# Design review: a nanobody against a Nostoc MpsC domain protein

The target is the Na+-translocating membrane potential-generating system MpsC domain-containing protein from an unclassified Nostoc.

Target sequence, possibly a single domain: MNLDIFIQELTETIKSGTEEGILKLIYFSDNAFEEFNNLGGGNVFKKMLVLPFISFKDKDLQVTISEVKLSESDRERFLKKLADKVQLECIANLTYQDKYTNISVSAPIGKIDDIYKLVFF

Starting nanobody, numbered sequentially rather than by an antibody scheme: QVQLQESGGGSVQAGGSLRLSCVASGSTFGSMIMDWYRQAPGKQRELVAGILGKEHAVYGDFVKGRFTISRDNAKNTVYLQMDSLKPEDTAVYYCAALEMRGGELRILYWGHGTQVTVSS

A model of the two together, with the target as the first chain:
């Protein structure tokens, strides 16, 4: 599967707005919950993770691609935890805007065992 | 820069109701995920509810349909309606504003908290 086909699948899945469908396109490291472990809601984190994506359901979603550009601290976290498992390809930028709402979400697209995913780390 | 201020806390007897408000001042309220958290004495802070836009909300499992989150973007306000209150709901309640960027979900701002006390 090439990247353009994954972007099409991602866009269609987000527009359909199912939690199960969105979660199948996501990869997150075991440590993605660290900031939320002290908040007592590890199982609720997946609901919070998909919430922005399901908010695009039936919206005029725009998807753009940019180069991978990580902060120094994020680069260090990625190299330590995921670099032998995940090859990052680009950043997906998802936006929607109306009078009162301006939703902006971004996440890397990476490759795990030749399968593309949105990556959270 | 965003500042968050909660209000509406207080004391009620079990079975009662309260409505919390969180007013955001400063920048772009409508683009943020808004959450309510609570912290009881001696316990970890835990997620009560989160909302993005006006239509999509999530709740902690302990809520069991008793609480409802909503928001009014024109007033830069998020609400938590709490019904069928129990003594175990006694806690300081905090609102928070979050973003999802670069493959990370981050809490950017915390409110100061409002006390809710439910007596048996």
């Amino acid at each position: 599967m090439n990247l353009d086909i994954f972007i099409q699948e991602l866009t269609e899945t987000i527009k359909s707005g199912t939690e199960e469908g969105i979660l199948k396109l996501i990869y997150f490291s075991d440590n993605a919950f660290e900031e939320f472990n002290n908040l007592g809601g590890g199982n609720v984190f997946k609901k919070m993770l998909v919430l922005p994506f399901i908010s695009f359901k039936d919206k005029d979603l725009q998807v753009t691609i940019s180069e991978v550009k990580l902060s120094e601290s994020d680069r260090e976290r990625f190299l330590k935890k995921l670099a032998d498992k995940v090859q990052l390809e680009c950043i997906a930028n998802l936006t929607y805007q109306d009078k009162y709402t301006n939703i902006s979400v971004s996440a890397p697209i990476g490759k795990i065992d030749d399968i593309y995913k949105l990556v959270f780390f | 820069q965003v500042q968050l201020q909660e209000s509406g806390g207080g004391s009620v007897q079990a079975g009662g109701s309260l409505r919390l408000s969180c007013v955001a001042s400063g920048s772009t309220f409508g683009s943020m995920i808004m959450d309510w958290y609570r912290q009881a004495p001696g316990k970890q802070r835990e997620l009560v509810a989160g909302i993005l836009g006006k239509e999509h909300a999530v709740y902690g499992d302990f809520v069991k349909g008793r609480f409802t989150i909503s928001r009014d973007n024109a007033k830069n306000t998020v609400y938590l309606q709490m019904d069928s209150l129990k003594p175990e709901d006694t806690a300081v309640y905090y609102c928070a504003a979050l973003e999802m960027r670069g493959g990370e979900l981050r809490i950017l701002y915390w409110g100061h908290g409002t006390q809710v006390t439910v007596s048996s």

All structures and binding outcomes here are computed predictions, not measurements.

## 1. S31Y and L105W

In the starting nanobody, which is the current lead, S31 in CDR1 touches target N102, and L105 in CDR3 rests against target F36 and M48. Making both aromatic brings a large predicted loss. The variant cannot be placed reliably on the target, so its contacts are unknown. Tryptophan may be too bulky for the leucine's site, but either mutation could be responsible.

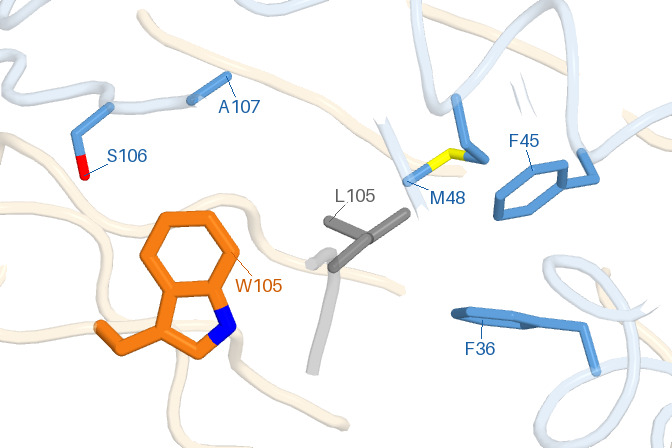
L105W overlaid on the earlier pose near target F36, F45 and M48, with the old side chain gray, the new one orange and target residues blue. Throughout, dashed lines are the polar contacts of just the one model drawn; the discussion ignores those that don't recur across predictions.

## 2. L105D

This variant changes only L105, putting aspartate where leucine meets target F36 and M48. The predicted loss is large, and no dependable binding pose emerges. A short, charged side chain probably gives up hydrophobic contact and is costly to bury against these nonpolar residues.

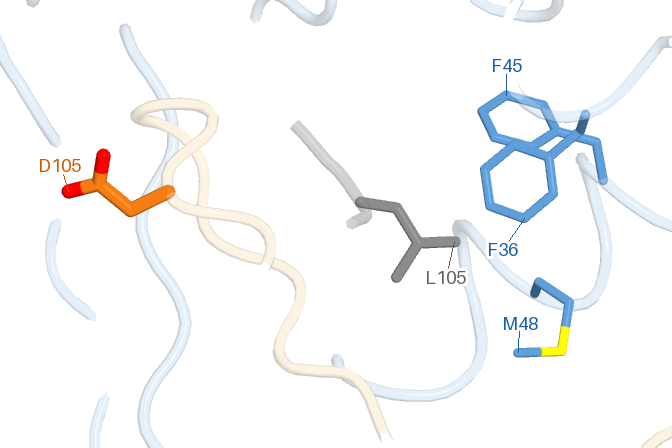
L105D overlaid on the earlier pose beside target F36, F45 and M48.

## 3. L52N and R106Y

L52 in CDR2 lies against target L51, P52, S55 and I103, while R106 in CDR3 forms a salt bridge with target D74. Together the mutations give a large predicted loss, leaving the pose uncertain. Asparagine seems poorly suited to a mostly hydrophobic patch, and tyrosine cannot keep a salt bridge, but these costs cannot be separated.

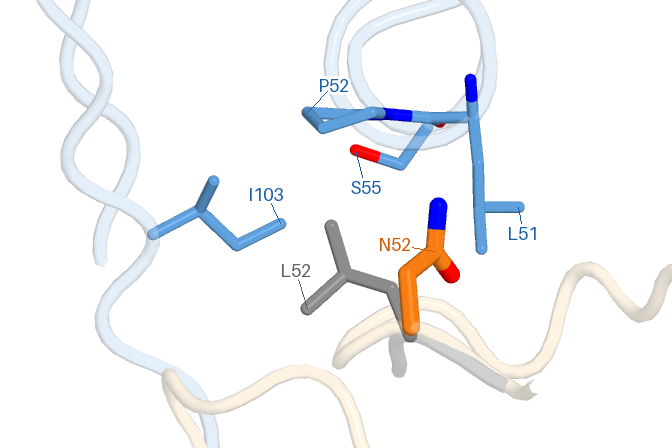
L52N overlaid on the earlier pose among target L51, P52, S55 and I103.

## 4. S31H and H56Q

S31 contacts target N102, and H56 in CDR2 contacts target I54 and S55. Predicted binding is essentially unchanged, so the current lead stays. Both new residues keep the same partners, suggesting some tolerance at these positions. A hydrogen bond from binder D61 to target N43 disappears without evident cost.

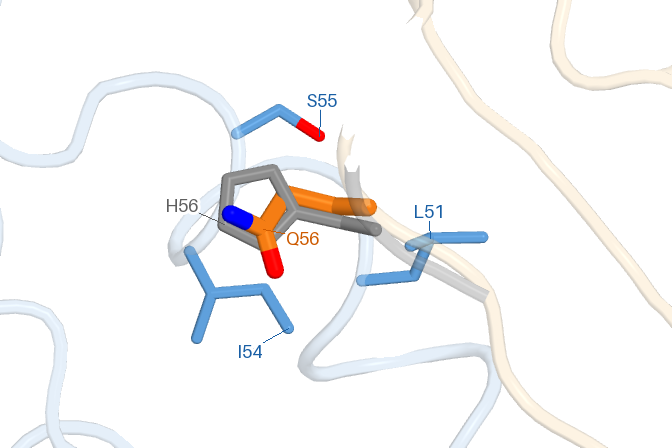
H56Q beside target L51, I54 and S55.

## 5. G50Y

G50 in CDR2 only grazes target L51. Replacing it with tyrosine produces a predicted loss. The ring makes fuller contact with target L51, but binder D35 and L47 lose target M48, and binder D61 loses its bond to target N43. The added bulk appears to gain local contact at the expense of neighboring packing.

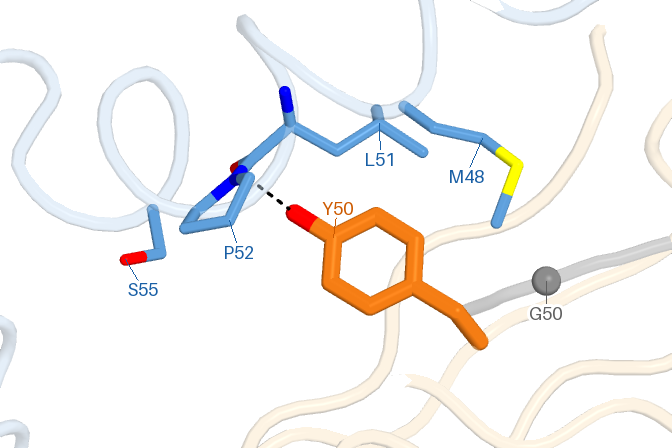
G50Y with target M48, L51, P52 and S55.

## 6. G103Q

G103 in CDR3 makes backbone hydrogen bonds with target S106 and F121. Glutamine here yields neither a predicted gain nor a loss and is not adopted. It leans on target P108 and F121, but the glycine's bonds are gone, as is the backbone bond from binder M100 to target S106. New packing may roughly offset the lost backbone pairing.

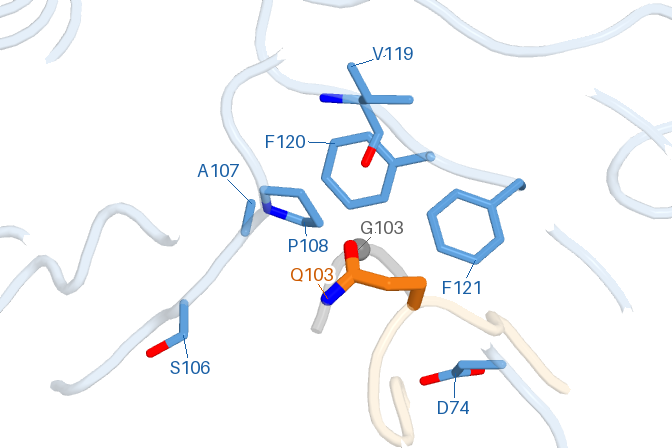
G103Q near target S106, P108 and F121.

## 7. D35E and L52I

D35 in CDR1 touches target M48, and binder L52 covers target L51, P52, S55 and I103. These two conservative mutations result in a predicted loss. E35 still reaches target M48, but I52 no longer meets target P52 or I103, and binder D61 loses its salt bridge to target K47. Isoleucine branches closer to the backbone and may fit this patch less well, though the longer acid could also contribute.

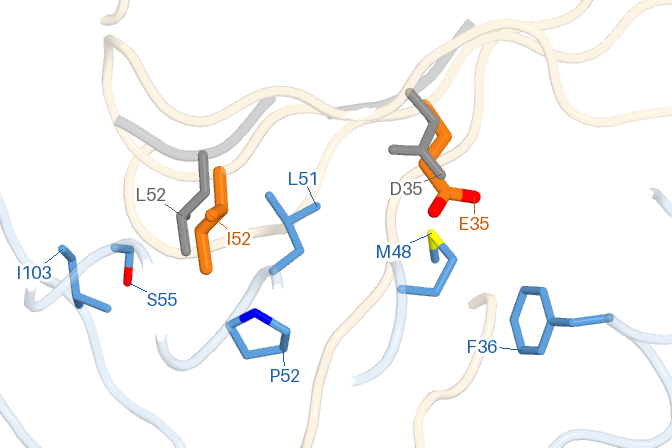
L52I and D35E with target M48, L51, P52, S55 and I103.

## 8. G30S

G30 in CDR1 makes only glancing contact with target T101 and N102. Serine delivers a predicted gain, and this variant becomes the current lead. S30 merely brushes target N102. Elsewhere, framework Q44 gains a hydrogen bond to target N38, while binder D61 loses its bond to target N43. The local contacts do not explain the gain, though replacing glycine might steady the loop.

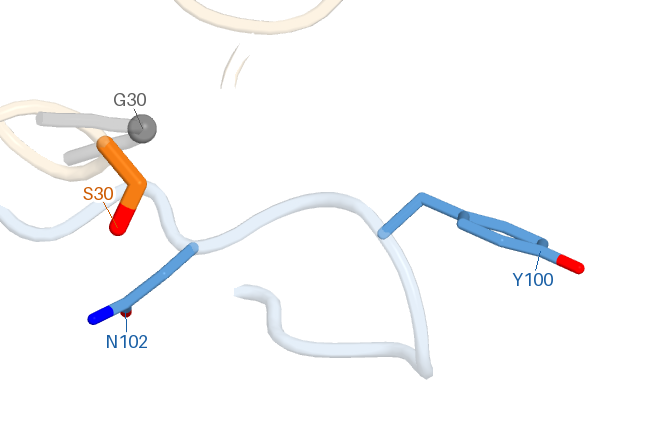
G30S near target Y100 and N102.

## 9. G53N and G103S

G53 in CDR2 sits just within reach of target T101, and binder G103 pairs with the backbone of target S106 and F121. The variant shows a large predicted loss. N53 finds no stable partner. S103 touches target P108 and F121 and keeps the backbone bond to F121, but not to S106. Either glycine may allow a loop shape that its replacement disfavors.

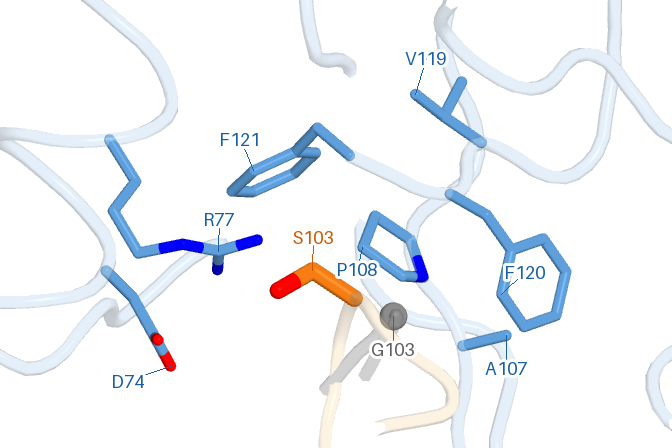
G103S near target P108, F120 and F121.

## 10. L105F and I107N

In the current lead, L105 nestles against target F36, F45 and M48. Nearby in CDR3, I107 touches target F36 and makes a backbone hydrogen bond to target E35. A large predicted loss follows the double mutation. F105 contacts target F36, M48 and L49, but N107 has no lasting contact, the pose shifts, and framework Q44 and R45 leave target N38 and L39. Less hydrophobic cover on target F36, crowding by the new ring, or both could be the cause.

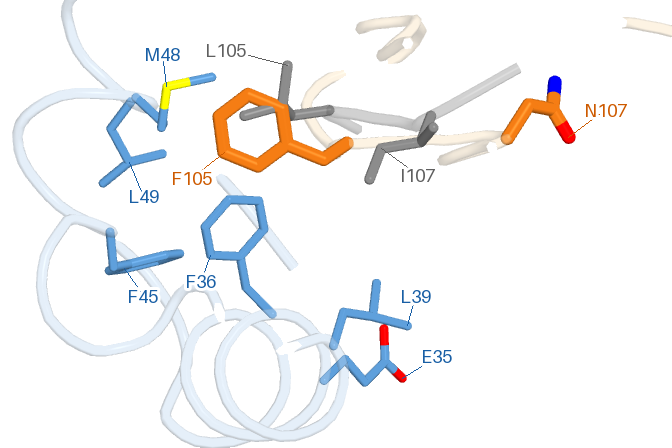
L105F and I107N with target E35, F36, F45, M48 and L49.

## 11. M100I and E104Q

M100 in CDR3 sits among target L49, P52, F53, V105 and F120, with a backbone bond to target S106. Binder E104 forms a salt bridge with target R77 but also lies near the negative charge of target D74. The result is a predicted gain, and both mutations join the current lead.

I100 keeps the methionine's partners except target F53. Q104 hydrogen bonds to target D74 and R77 and touches target F121. A neutral amide plausibly suits this mixed-charge site because it engages both residues without repulsion, although neither mutation is tested alone.

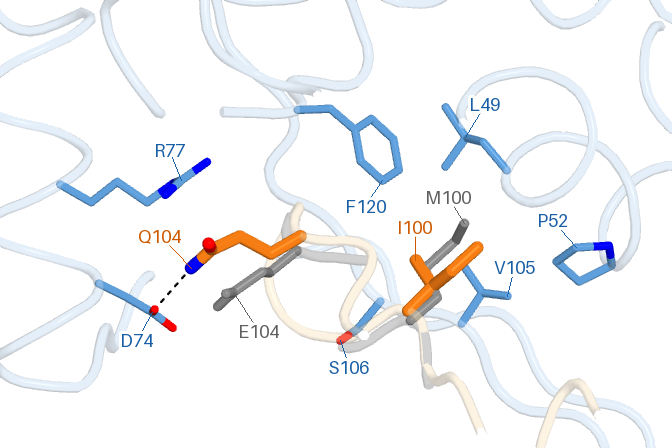
M100I and E104Q with target L49, P52, D74, R77, V105 and F120.

## 12. S31G and G102F

S31 now only skims target N102, while G102 in CDR3 hydrogen bonds through its backbone to target S106. This pair earns a predicted gain and is carried forward as the current lead. F102 preserves those bonds and lays its ring against target L70, whereas G31 has only faint contact with target N102 and I103. Extra hydrophobic contact on an intact backbone pairing is a likely explanation, but S31G may share the credit.

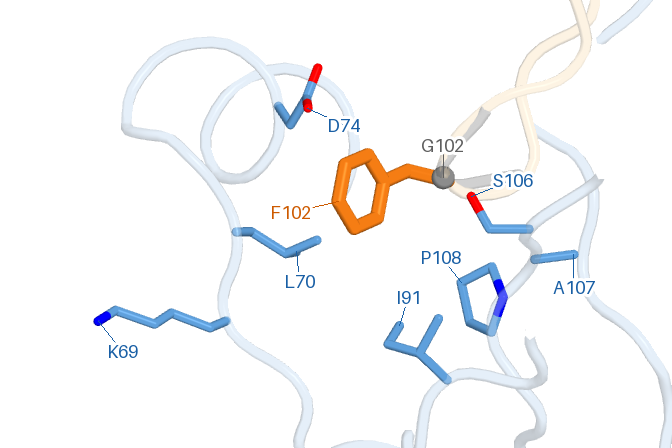
G102F near target L70, I91 and S106.

## 13. S30A

S30 lightly contacts target Y100, T101 and N102, and alanine removes its hydroxyl. The prediction stays about level, and the current lead keeps serine. A30 has no persistent target contact, while binder E55 gains a salt bridge with target K59. The hydroxyl seems dispensable, which fits the idea that the earlier gain comes from replacing a flexible glycine.

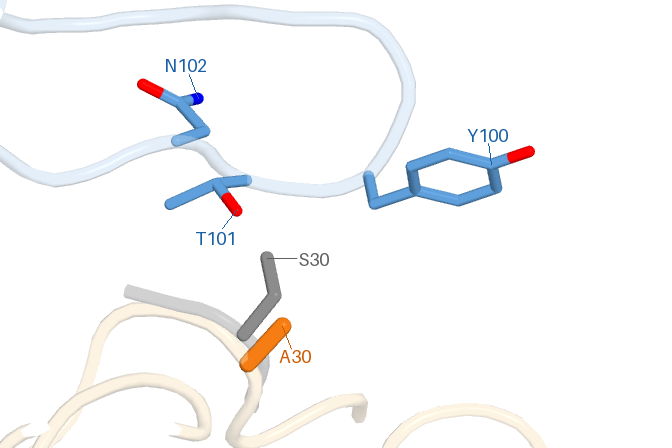
S30A near target Y100, T101 and N102.

## 14. I100L

I100 fits against target L49, P52, V105 and F120. Switching to leucine leads to a predicted loss. L100 trades target P52 for F53, keeps the other partners and shows a backbone bond to target S106. These contacts offer no clear explanation. Since the residues are isomers, the site probably responds to shape as well as hydrophobicity.

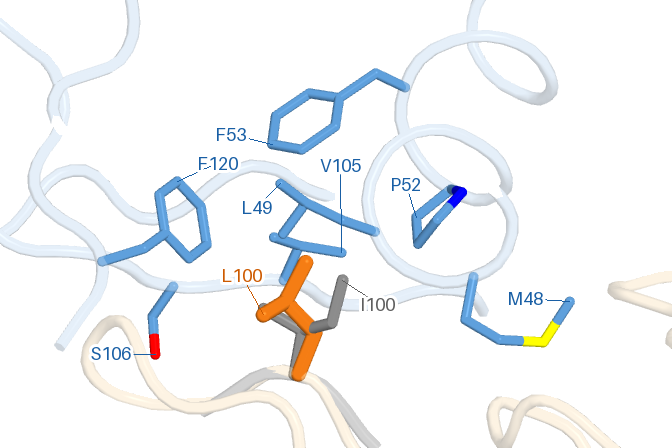
I100L among target L49, P52, F53, V105 and F120.

## 15. A57G and L105T

A57 in CDR2 has marginal contact with target L51, and binder L105 now spans target F36, F45, M48 and L49. Shrinking both causes a large predicted loss. G57 makes no consistent contact, and T105 retains only target F36. Threonine is probably too short and polar to fill this hydrophobic site, though a looser CDR2 may add to the loss.

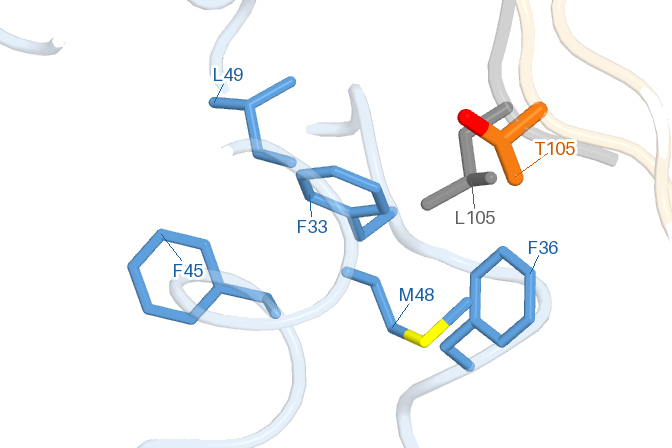
L105T with target F36, F45, M48 and L49.

## 16. I51V and F102L

I51 in CDR2 scarcely reaches target L51, while binder F102 rests on target L70 and bonds through its backbone to target S106. The variant registers a predicted loss. V51 remains peripheral, and L102 keeps the backbone bonds but contacts target I91 instead of L70. Binder Y59 and D61 also lose their polar links to target K47. Leucine may cover this surface less well than a flat ring, or I51V may unsettle CDR2.

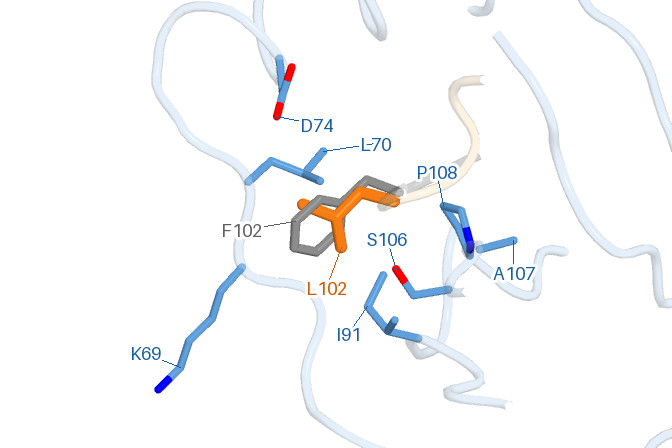
F102L near target L70, I91 and S106.

## 17. G103I

Isoleucine replaces G103, whose backbone pairs with target S106 and F121. On its own, this mutation brings a large predicted loss. I103 presses against target D74, P108 and F121, but the backbone bonds vanish and binder I100 loses target V105. Glutamine gives up the same bonds in variant 6 without a net loss, so isoleucine's branching near the backbone, or its nonpolar bulk beside target D74, may be the additional problem.

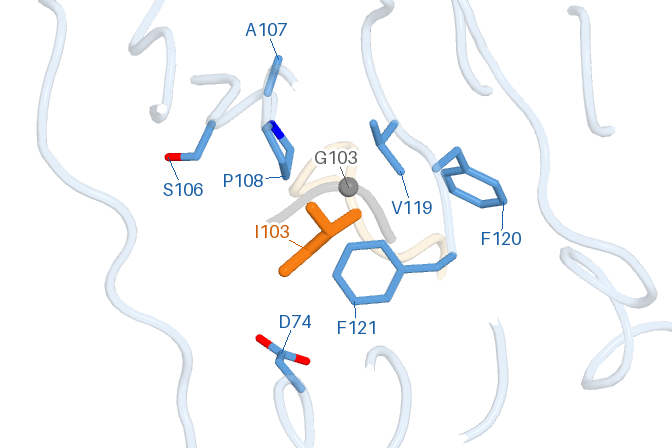
G103I near target D74, S106, P108 and F121.

## 18. F102Y

This mutation adds a hydroxyl to F102, which contacts target L70 and pairs with the backbone of target S106. There is no appreciable predicted change, and phenylalanine stays. Y102 keeps the backbone bonds and meets target I91 instead of L70. Leucine makes the same switch in variant 16, so an aromatic ring may matter more than contact with target L70 itself.

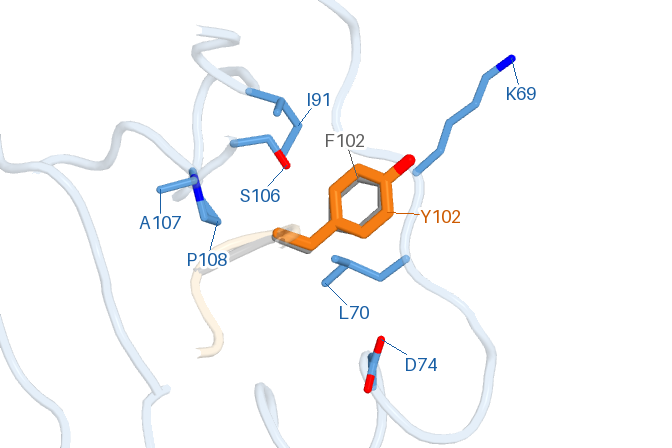
F102Y near target L70, I91 and S106.

## The final design and what the predictions favor

The best design is variant 12, which carries G30S, S31G, M100I, G102F and E104Q. It shows a large predicted gain over the starting nanobody, and its interface is modeled with confidence.

Final sequence: QVQLQESGGGSVQAGGSLRLSCVASGSTFSGMIMDWYRQAPGKQRELVAGILGKEHAVYGDFVKGRFTISRDNAKNTVYLQMDSLKPEDTAVYYCAALEIRFGQLRILYWGHGTQVTVSS

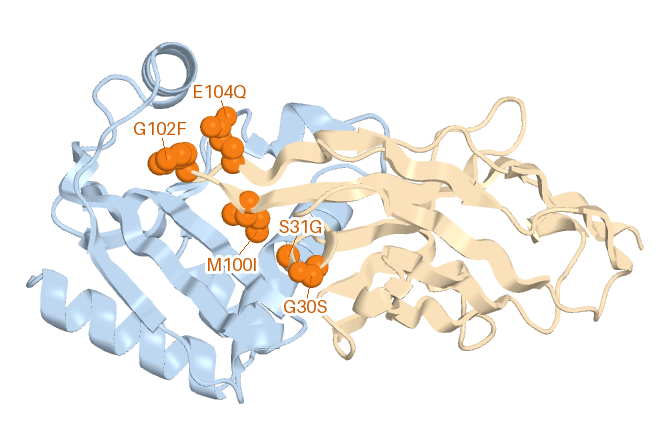
The final complex, with the target pale blue, the binder pale orange and side chains that differ from the start as orange spheres.

The predictions favor a CDR3 that combines hydrophobic packing with backbone pairing. Binder L105 fills the site formed by target F36, F45, M48 and L49, flanked by binder L98 and I107. At binder position 100, isoleucine is preferred to leucine against target L49, P52, V105 and F120. Binder position 102 favors an aromatic ring, and glycine at 103 preserves backbone bonds to target S106 and F121. Neutral Q104 appears well matched to target D74 and R77, though its benefit is seen only alongside M100I.

Outside CDR3, the favored design keeps L52 against target L51, P52 and I103, and a small serine or alanine at binder position 30. The framework also supplies modeled contacts that no mutation tests directly: Y37, R45 and W110 meet target L39, Q44 bonds to target N38, L47 covers target V44 and M48, and D61 pairs with target K47.

The clearest changes to avoid are L105D and G103I, followed by G50Y and I100L, each a predicted loss on its own. Every variant that replaces binder L52 or L105 also fares worse, although most carry a second mutation, so the predictions favor leaving both leucines in place.